How does an antibody grip a surface where greasy side chains lie among charged ones? At this site on a DUF2867 domain-containing protein from Marinomonas, covering the hydrocarbon also means approaching arginines, aspartates and other polar groups, which need partners if they are to give up their water.

The target sequence: MLDVPNAAAINRLMANAYFTDCFTHRTLNKGQSAMQVWLDMANNTPKWVDCIMWIRNRVVALFGLKKLSLIGDVIPAKQACDYLVGDQVGIFKVLFSRDQEVILEGRDKHLDVKLSLFLEPEGHVLKLYVTTVVHVKNRFGKVYMFFVVPIHKKVVPASLARLELVK

The starting antibody Fv: VH: QVQLVQSGAEVKKPGASVKVSCKGSGYTDEYLLIHWVRQAPGQRLEWIGEILLYNKATKYNQKFKGRVTLTVDISASTAYMELSSLRSEDTAVYYCARGNFASHIGFEIWGQGTLVTVSS VL: DVVMTQSPLSLPVTPGEPASISCRSSQSLAGSYAEYYLNWYLQKPGQSPQLLIYGASKRASGVPDRFSGSGSGTDFTLKISRVEAEDVGVYYCMQDLYYPFTFGQGTKVEIK

In silico complex, binder last:
Amino acid sequence: MLDVPNAAAINRLMANAYFTDCFTHRTLNKGQSAMQVWLDMANNTPKWVDCIMWIRNRVVALFGLKKLSLIGDVIPAKQACDYLVGDQVGIFKVLFSRDQEVILEGRDKHLDVKLSLFLEPEGHVLKLYVTTVVHVKNRFGKVYMFFVVPIHKKVVPASLARLELVK
Amino acid sequence: QVQLVQSGAEVKKPGASVKVSCKGSGYTDEYLLIHWVRQAPGQRLEWIGEILLYNKATKYNQKFKGRVTLTVDISASTAYMELSSLRSEDTAVYYCARGNFASHIGFEIWGQGTLVTVSS
Amino acid sequence: DVVMTQSPLSLPVTPGEPASISCRSSQSLAGSYAEYYLNWYLQKPGQSPQLLIYGASKRASGVPDRFSGSGSGTDFTLKISRVEAEDVGVYYCMQDLYYPFTFGQGTKVEIK
């Protein structure tokens, strides 16, 4: 059902996932790597997304879930080429990094989230695939996902649209 | 050094099942992949399937559809391949091999092989 | 299934001389960023396979620099710059882009 290219490494992580989706976006091909596109999204997150994440972090602290760092809380001095497998990017850890695809992992006792950004060059246009794969560990994880999925479906396209602001 | 040690040779009759074990050290890395490959006498290597320790998800070569089951016991650091409804053409050396999802490298570590002979 | 075709299937060699083995796939093994999903293995007599080359051109740990890989798309080559007696065995190419992963027929390298 998902329109994820066969070459995407995220495909190997999808088995038994509770939730998966994929958003696509087209942007200018500047020869950028997947990690660079991720950082561009992170550094240009809409303010309303930051607000929602701030509120969410206050709520989840009451229930013992990991706080999400705002994407803008990532130390900005580190360049895309300096990120290695195992490095932290906000609440995420780099699980897989190639020029064509980066996979970030966020884990806590309720959820295991994988976020994949896969690039498909089409001449002067770069097609992006943002794939989210979630495995739940317990019933709280399932309840959490029920409330988060609608927000997620708004946040990802909005973050992708902000890529058009990057020079 | 990580090594993969397989169970010993087996002789089976057609229609029986065989379960080959593959013991390694430190199956604590969830992103390990355990692959199974066989080699019939005088023939090329043939990939059977893989199991990802992270979610115990399996992929199987459709050639073995319904006859192969891959499992892993993380606490015993042992992976298993079970092949049922054995035929004479299943006579081969069966290897386990280890890869890692994160490190885009082929099968770096191989077991010593387990000869399975199917004879009437 | 992606068909992997090796040539030659038998390669008698003289020690000290170069050797070359080709591998052709029925489908491109390139990702969009020139990443290649082609590996080379050596199976010495009586032994398990051992990884020589991954990503078409990268040597695995401990592999002598006389082994080199090249190629792109559907055509790949393994070269041994100076064959040694310990290099005898059967060489296999393998693709790991499309399920099921598939191997070539093997190239038997032996001293003549």

Numbering is sequential along each chain. Antibody residues are labelled heavy or light, and unlabelled residues are the target's. All structures and shifts in binding here are computed, with none checked by experiment.

Round 1 pairs heavy Y31W with heavy L52H, and computed binding goes down sharply. In CDR-H1, heavy Y31 lies against L13 and L95 and hydrogen-bonds to E105 and K114, while heavy L52 only grazes R12 and L13. The variant yields no reliable structure. Tryptophan's extra bulk and missing hydroxyl may matter, but either edit could be responsible.

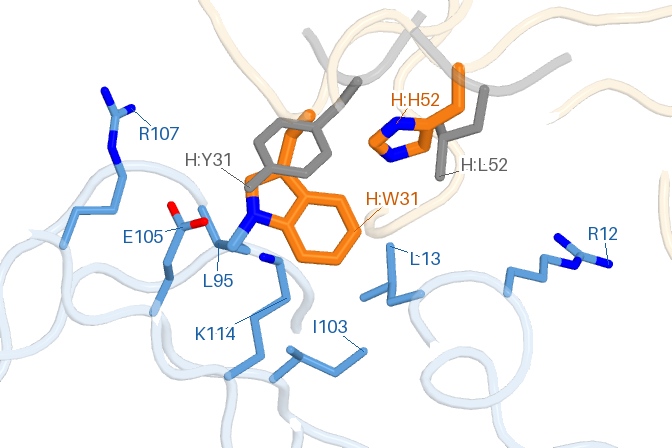
Heavy Y31W and L52H near R12, L13, E105 and K114, with old side chains gray, new ones orange and target residues blue. Each close-up shows one of several predicted models, with close polar atoms joined by dashes; only those that persist from model to model count as bonds in the text.

Round 2 tries heavy L33V and light E35L, which are predicted to diminish binding greatly. Heavy L33 originally brushes R12, and light E35 skims R98, D99 and Q100. With no dependable model of the variant, these faint contacts leave the loss unexplained.

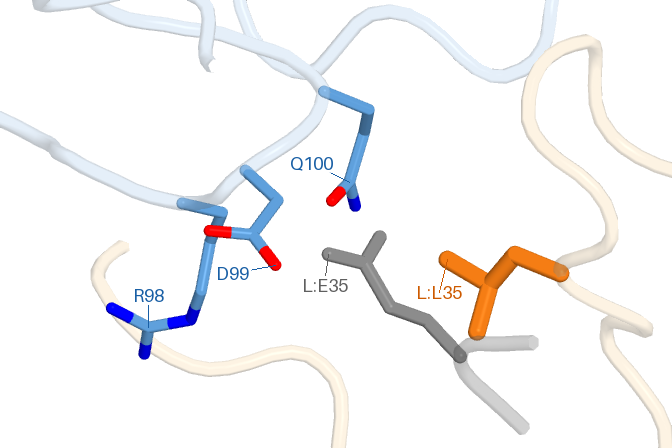
Light E35L beside R98, D99 and Q100.

In round 3, heavy A102S and light S32A are predicted to boost binding. The new CDR-H3 serine turns a glancing contact into a hydrogen bond with the L95 backbone. Light A32 stays against P121 and bonds to Q100 through its own backbone, while heavy H104 gains a hydrogen bond to R98. Either edit may help, and both carry forward.

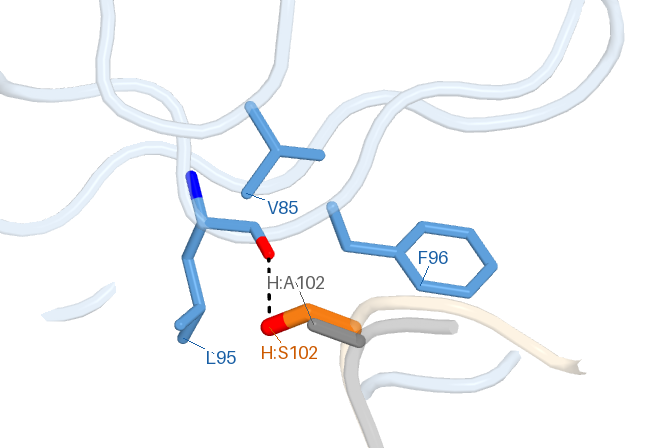
Heavy A102S beside V85, L95 and F96.

Round 4 removes two hydroxyls with heavy Y31F and light Y33F, and computed binding falls steeply. Heavy Y31 bonds to E105 and K114, and light Y33 to the Q32 backbone. Phenylalanine cannot do this, which suggests that at least one hydroxyl matters, though the variant cannot be placed with confidence.

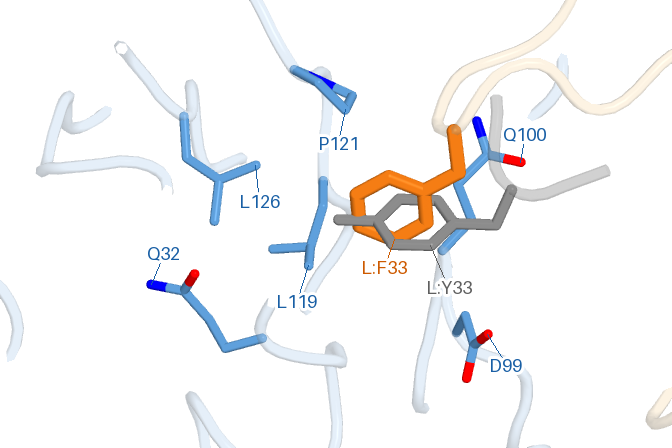
Light Y33F among Q32, D99, Q100, L119 and P121.

With heavy Y54K and heavy N55Y in round 5, computed binding goes down. Within CDR-H2, the new tyrosine takes over the old one's hydrogen bonds to D112, K114 and H135. The lysine forms a salt bridge with D112 but sits near the positive R107 and K114, so repulsion may outweigh that gain.

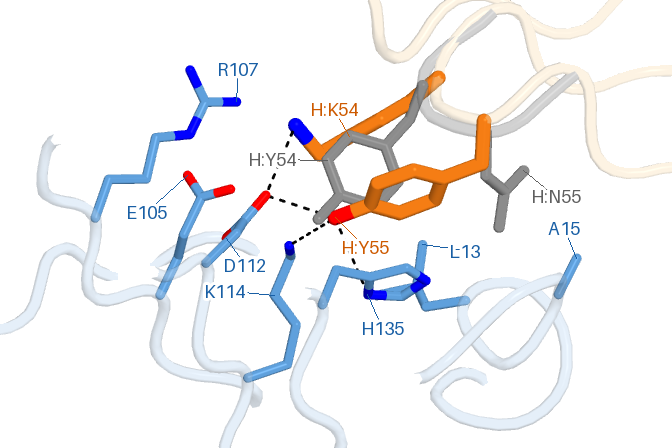
Heavy Y54K and N55Y near R107, D112, K114 and H135.

Round 6 brings heavy Y54F and light Y37T, leaving predicted binding about the same. Phenylalanine gives up the tyrosine's hydrogen bonds but rests against D112 and H135. Threonine loses light Y37's bond to R98, and the bonds from heavy H104 to R98 and light Y33 to Q32 also disappear. These seem to add little net benefit, perhaps because water can replace them. Neither edit is kept.

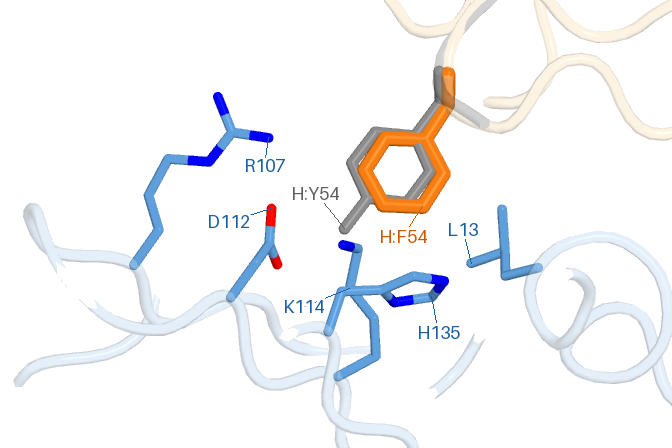
Heavy Y54F beside D112, K114 and H135.

Round 7 combines heavy E30V with heavy A57R, and computed binding drops a long way. Valine cannot keep heavy E30's salt bridge to R107, and arginine puts a long, charged chain where alanine just reached A15. Either could hurt, but there is no trustworthy structure to consult.

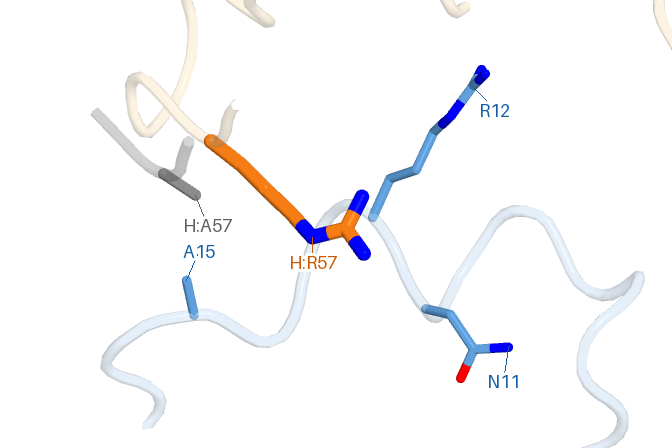
Heavy A57R near N11, R12 and A15.

Heavy Y31E and light A32H, in round 8, are predicted to diminish binding severely. Glutamate removes the ring covering L13 and L95 and could repel E105, while histidine may crowd the alanine's place against P121. Both ideas rest on the old contacts, since the new arrangement is uncertain.

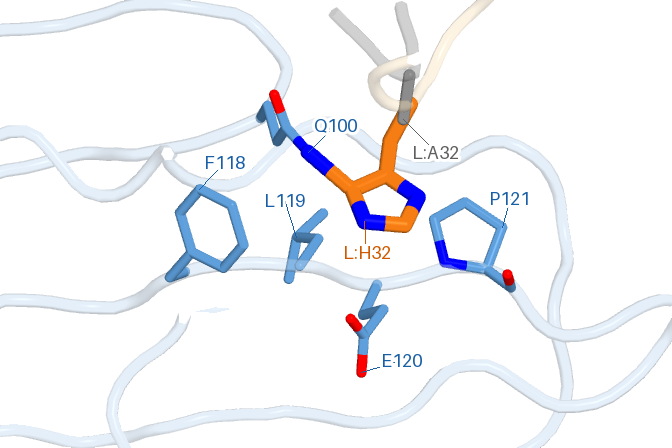
Light A32H near Q100, L119 and P121.

Round 9 makes light G31D and light A56L, and computed binding goes up. The CDR-L1 aspartate grazes Q100, as glycine did, and light position 56 has no lasting target contact with either side chain. A salt bridge appears between light E35 and R98, so the benefit may be indirect. Both edits join the best design so far.

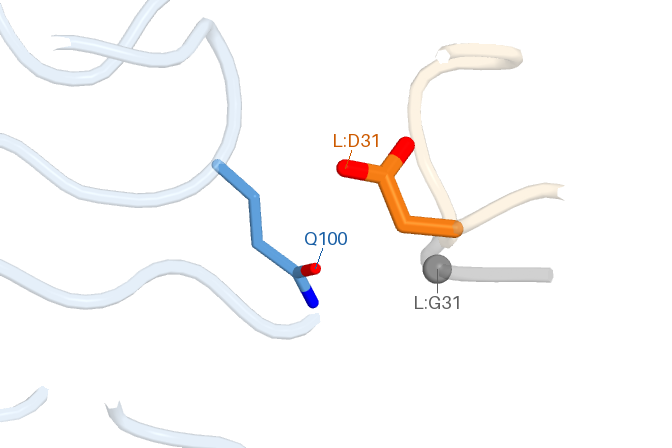
Light G31D beside Q100.

In round 10, heavy S102N and light K58Q send computed binding down. Asparagine leans on V85 and L95 but lacks serine's bond to the L95 backbone. Heavy H104 also leaves F96, and light E35 loses its salt bridge. Light position 58 makes no steady contact either way, making the heavy edit the likelier cause.

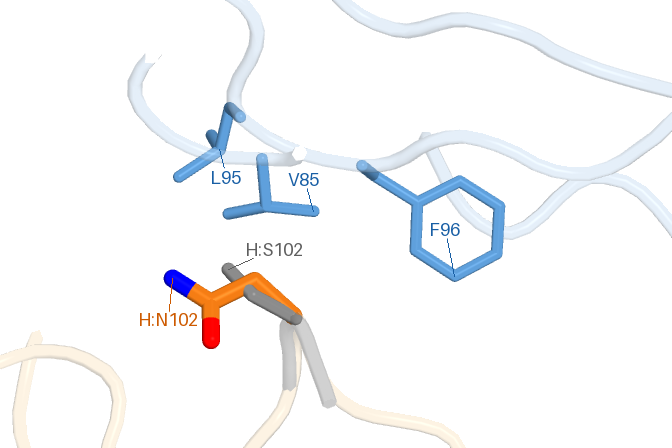
Heavy S102N beside V85, L95 and F96.

Round 11 introduces heavy A57G and light L97Y, a pair predicted to boost binding. Direct contacts explain little: glycine skims A15, and the CDR-L3 tyrosine just reaches A7. The backbone of heavy N55 gains a hydrogen bond to N16, perhaps because glycine lets CDR-H2 adjust, although heavy H104 loses contact with F96. This becomes the best design so far.

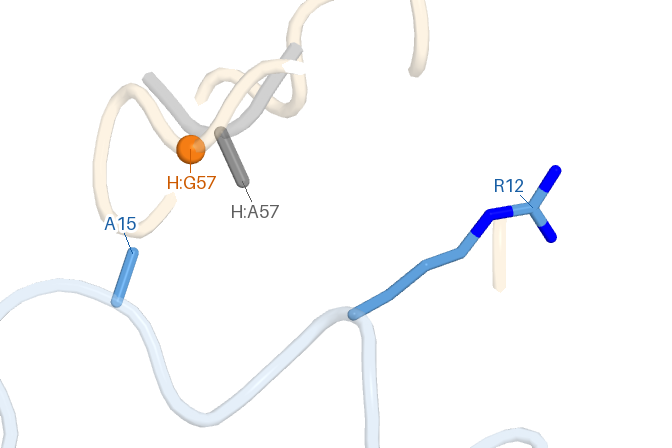
Heavy A57G near R12 and A15.

Round 12 tests heavy E30V with heavy S102I, and computed binding goes down. The R107 salt bridge dwindles to a faint touch. Isoleucine meets V85 and L95 without serine's hydrogen bond, and neighboring heavy F101 slips off L95. Two polar links are lost together, so their costs cannot be separated.

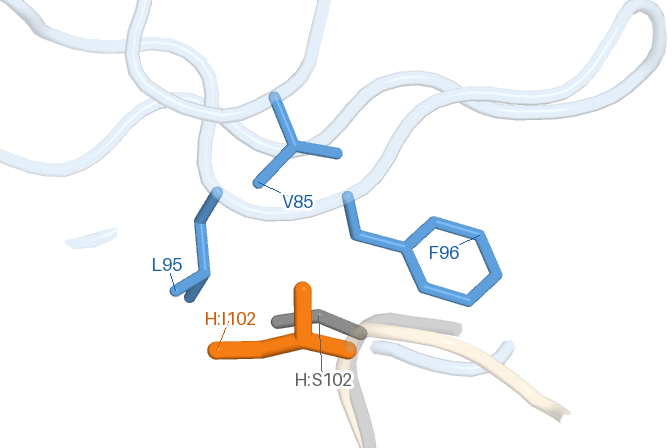
Heavy S102I beside V85, L95 and F96.

For round 13, heavy L33W and light D31P are predicted to diminish binding greatly. Tryptophan still lies against R12, but heavy L52 loses its contact there and heavy N55 its bond to the R12 backbone, suggesting that the large ring displaces its neighbors. Proline also gives up aspartate's contact with Q100. A new contact between heavy Y31 and R107 does not compensate.

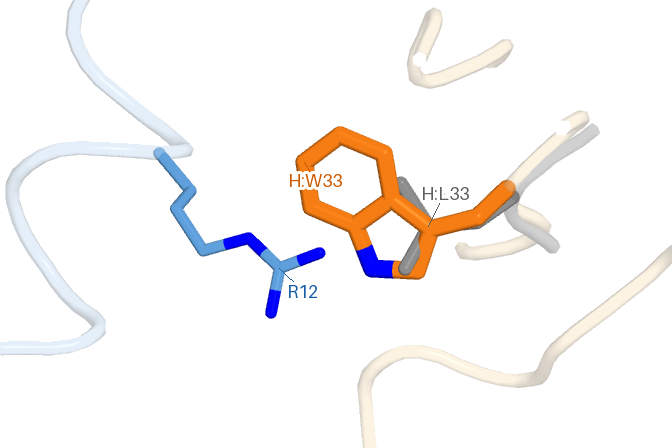
Heavy L33W beside R12.

Round 14 edits CDR-H3 with heavy F101V and heavy S102D, and computed binding plunges. Heavy F101 nestles among A9, R12, L13, L95, F96 and I103, a space valine is probably too small to fill. A charged aspartate side chain also cannot donate a hydrogen bond as serine can. No reliable structure emerges to distinguish these explanations.

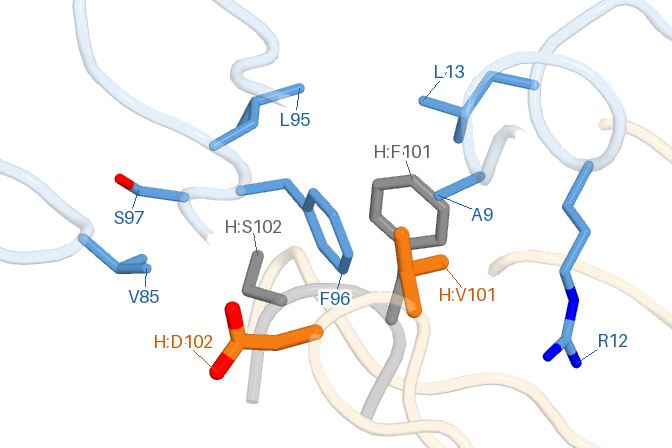
Heavy F101V and S102D among A9, R12, L13, V85, L95 and F96.

Round 15 pairs heavy Y54F with heavy K56R, and predicted binding holds about level. The ring stays against D112 and H135 while losing its hydrogen bonds, and heavy position 56 has no steady contact before or after. As in round 6, this hydroxyl looks dispensable. Neither edit is kept.

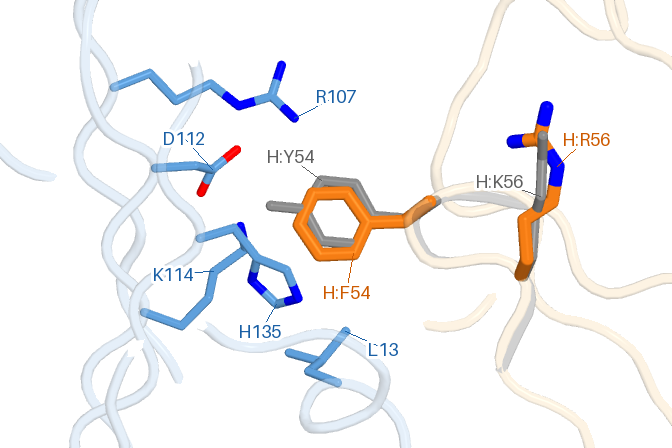
Heavy Y54F and K56R, shown with D112, K114 and H135.

The best design overall comes from round 11 and is predicted to bind far better than the start. It carries heavy A57G and A102S, plus light G31D, S32A, A56L and L97Y.

Its sequence: VH: QVQLVQSGAEVKKPGASVKVSCKGSGYTDEYLLIHWVRQAPGQRLEWIGEILLYNKGTKYNQKFKGRVTLTVDISASTAYMELSSLRSEDTAVYYCARGNFSSHIGFEIWGQGTLVTVSS VL: DVVMTQSPLSLPVTPGEPASISCRSSQSLADAYAEYYLNWYLQKPGQSPQLLIYGLSKRASGVPDRFSGSGSGTDFTLKISRVEAEDVGVYYCMQDYYYPFTFGQGTKVEIK

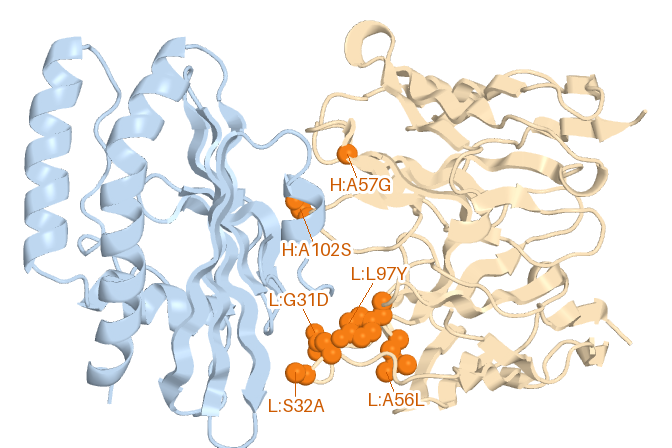
The final complex, with the target pale blue, the antibody pale orange and side chains that differ from the start as orange spheres.

The predictions favor aromatic cover for the patch around L13 and L95: phenylalanine at heavy 101 and tyrosine at heavy 31, whose hydroxyl also reaches E105 and K114. Beside them, heavy 102 suits a small hydrogen-bond donor. Glutamates at heavy 30 and 50 pair with R107 and R12, though the latter is never varied, and heavy 54 accepts either tyrosine or phenylalanine. The favored design also keeps heavy 57 and light 32 small, with light Y33 spread across L119 and P121.

The same predictions argue against positive charge near R107 and K114, extra bulk at heavy 33 or 102, and replacing the rings at heavy 31 or 101. Because every edit comes paired with another, these preferences for individual positions remain inferences.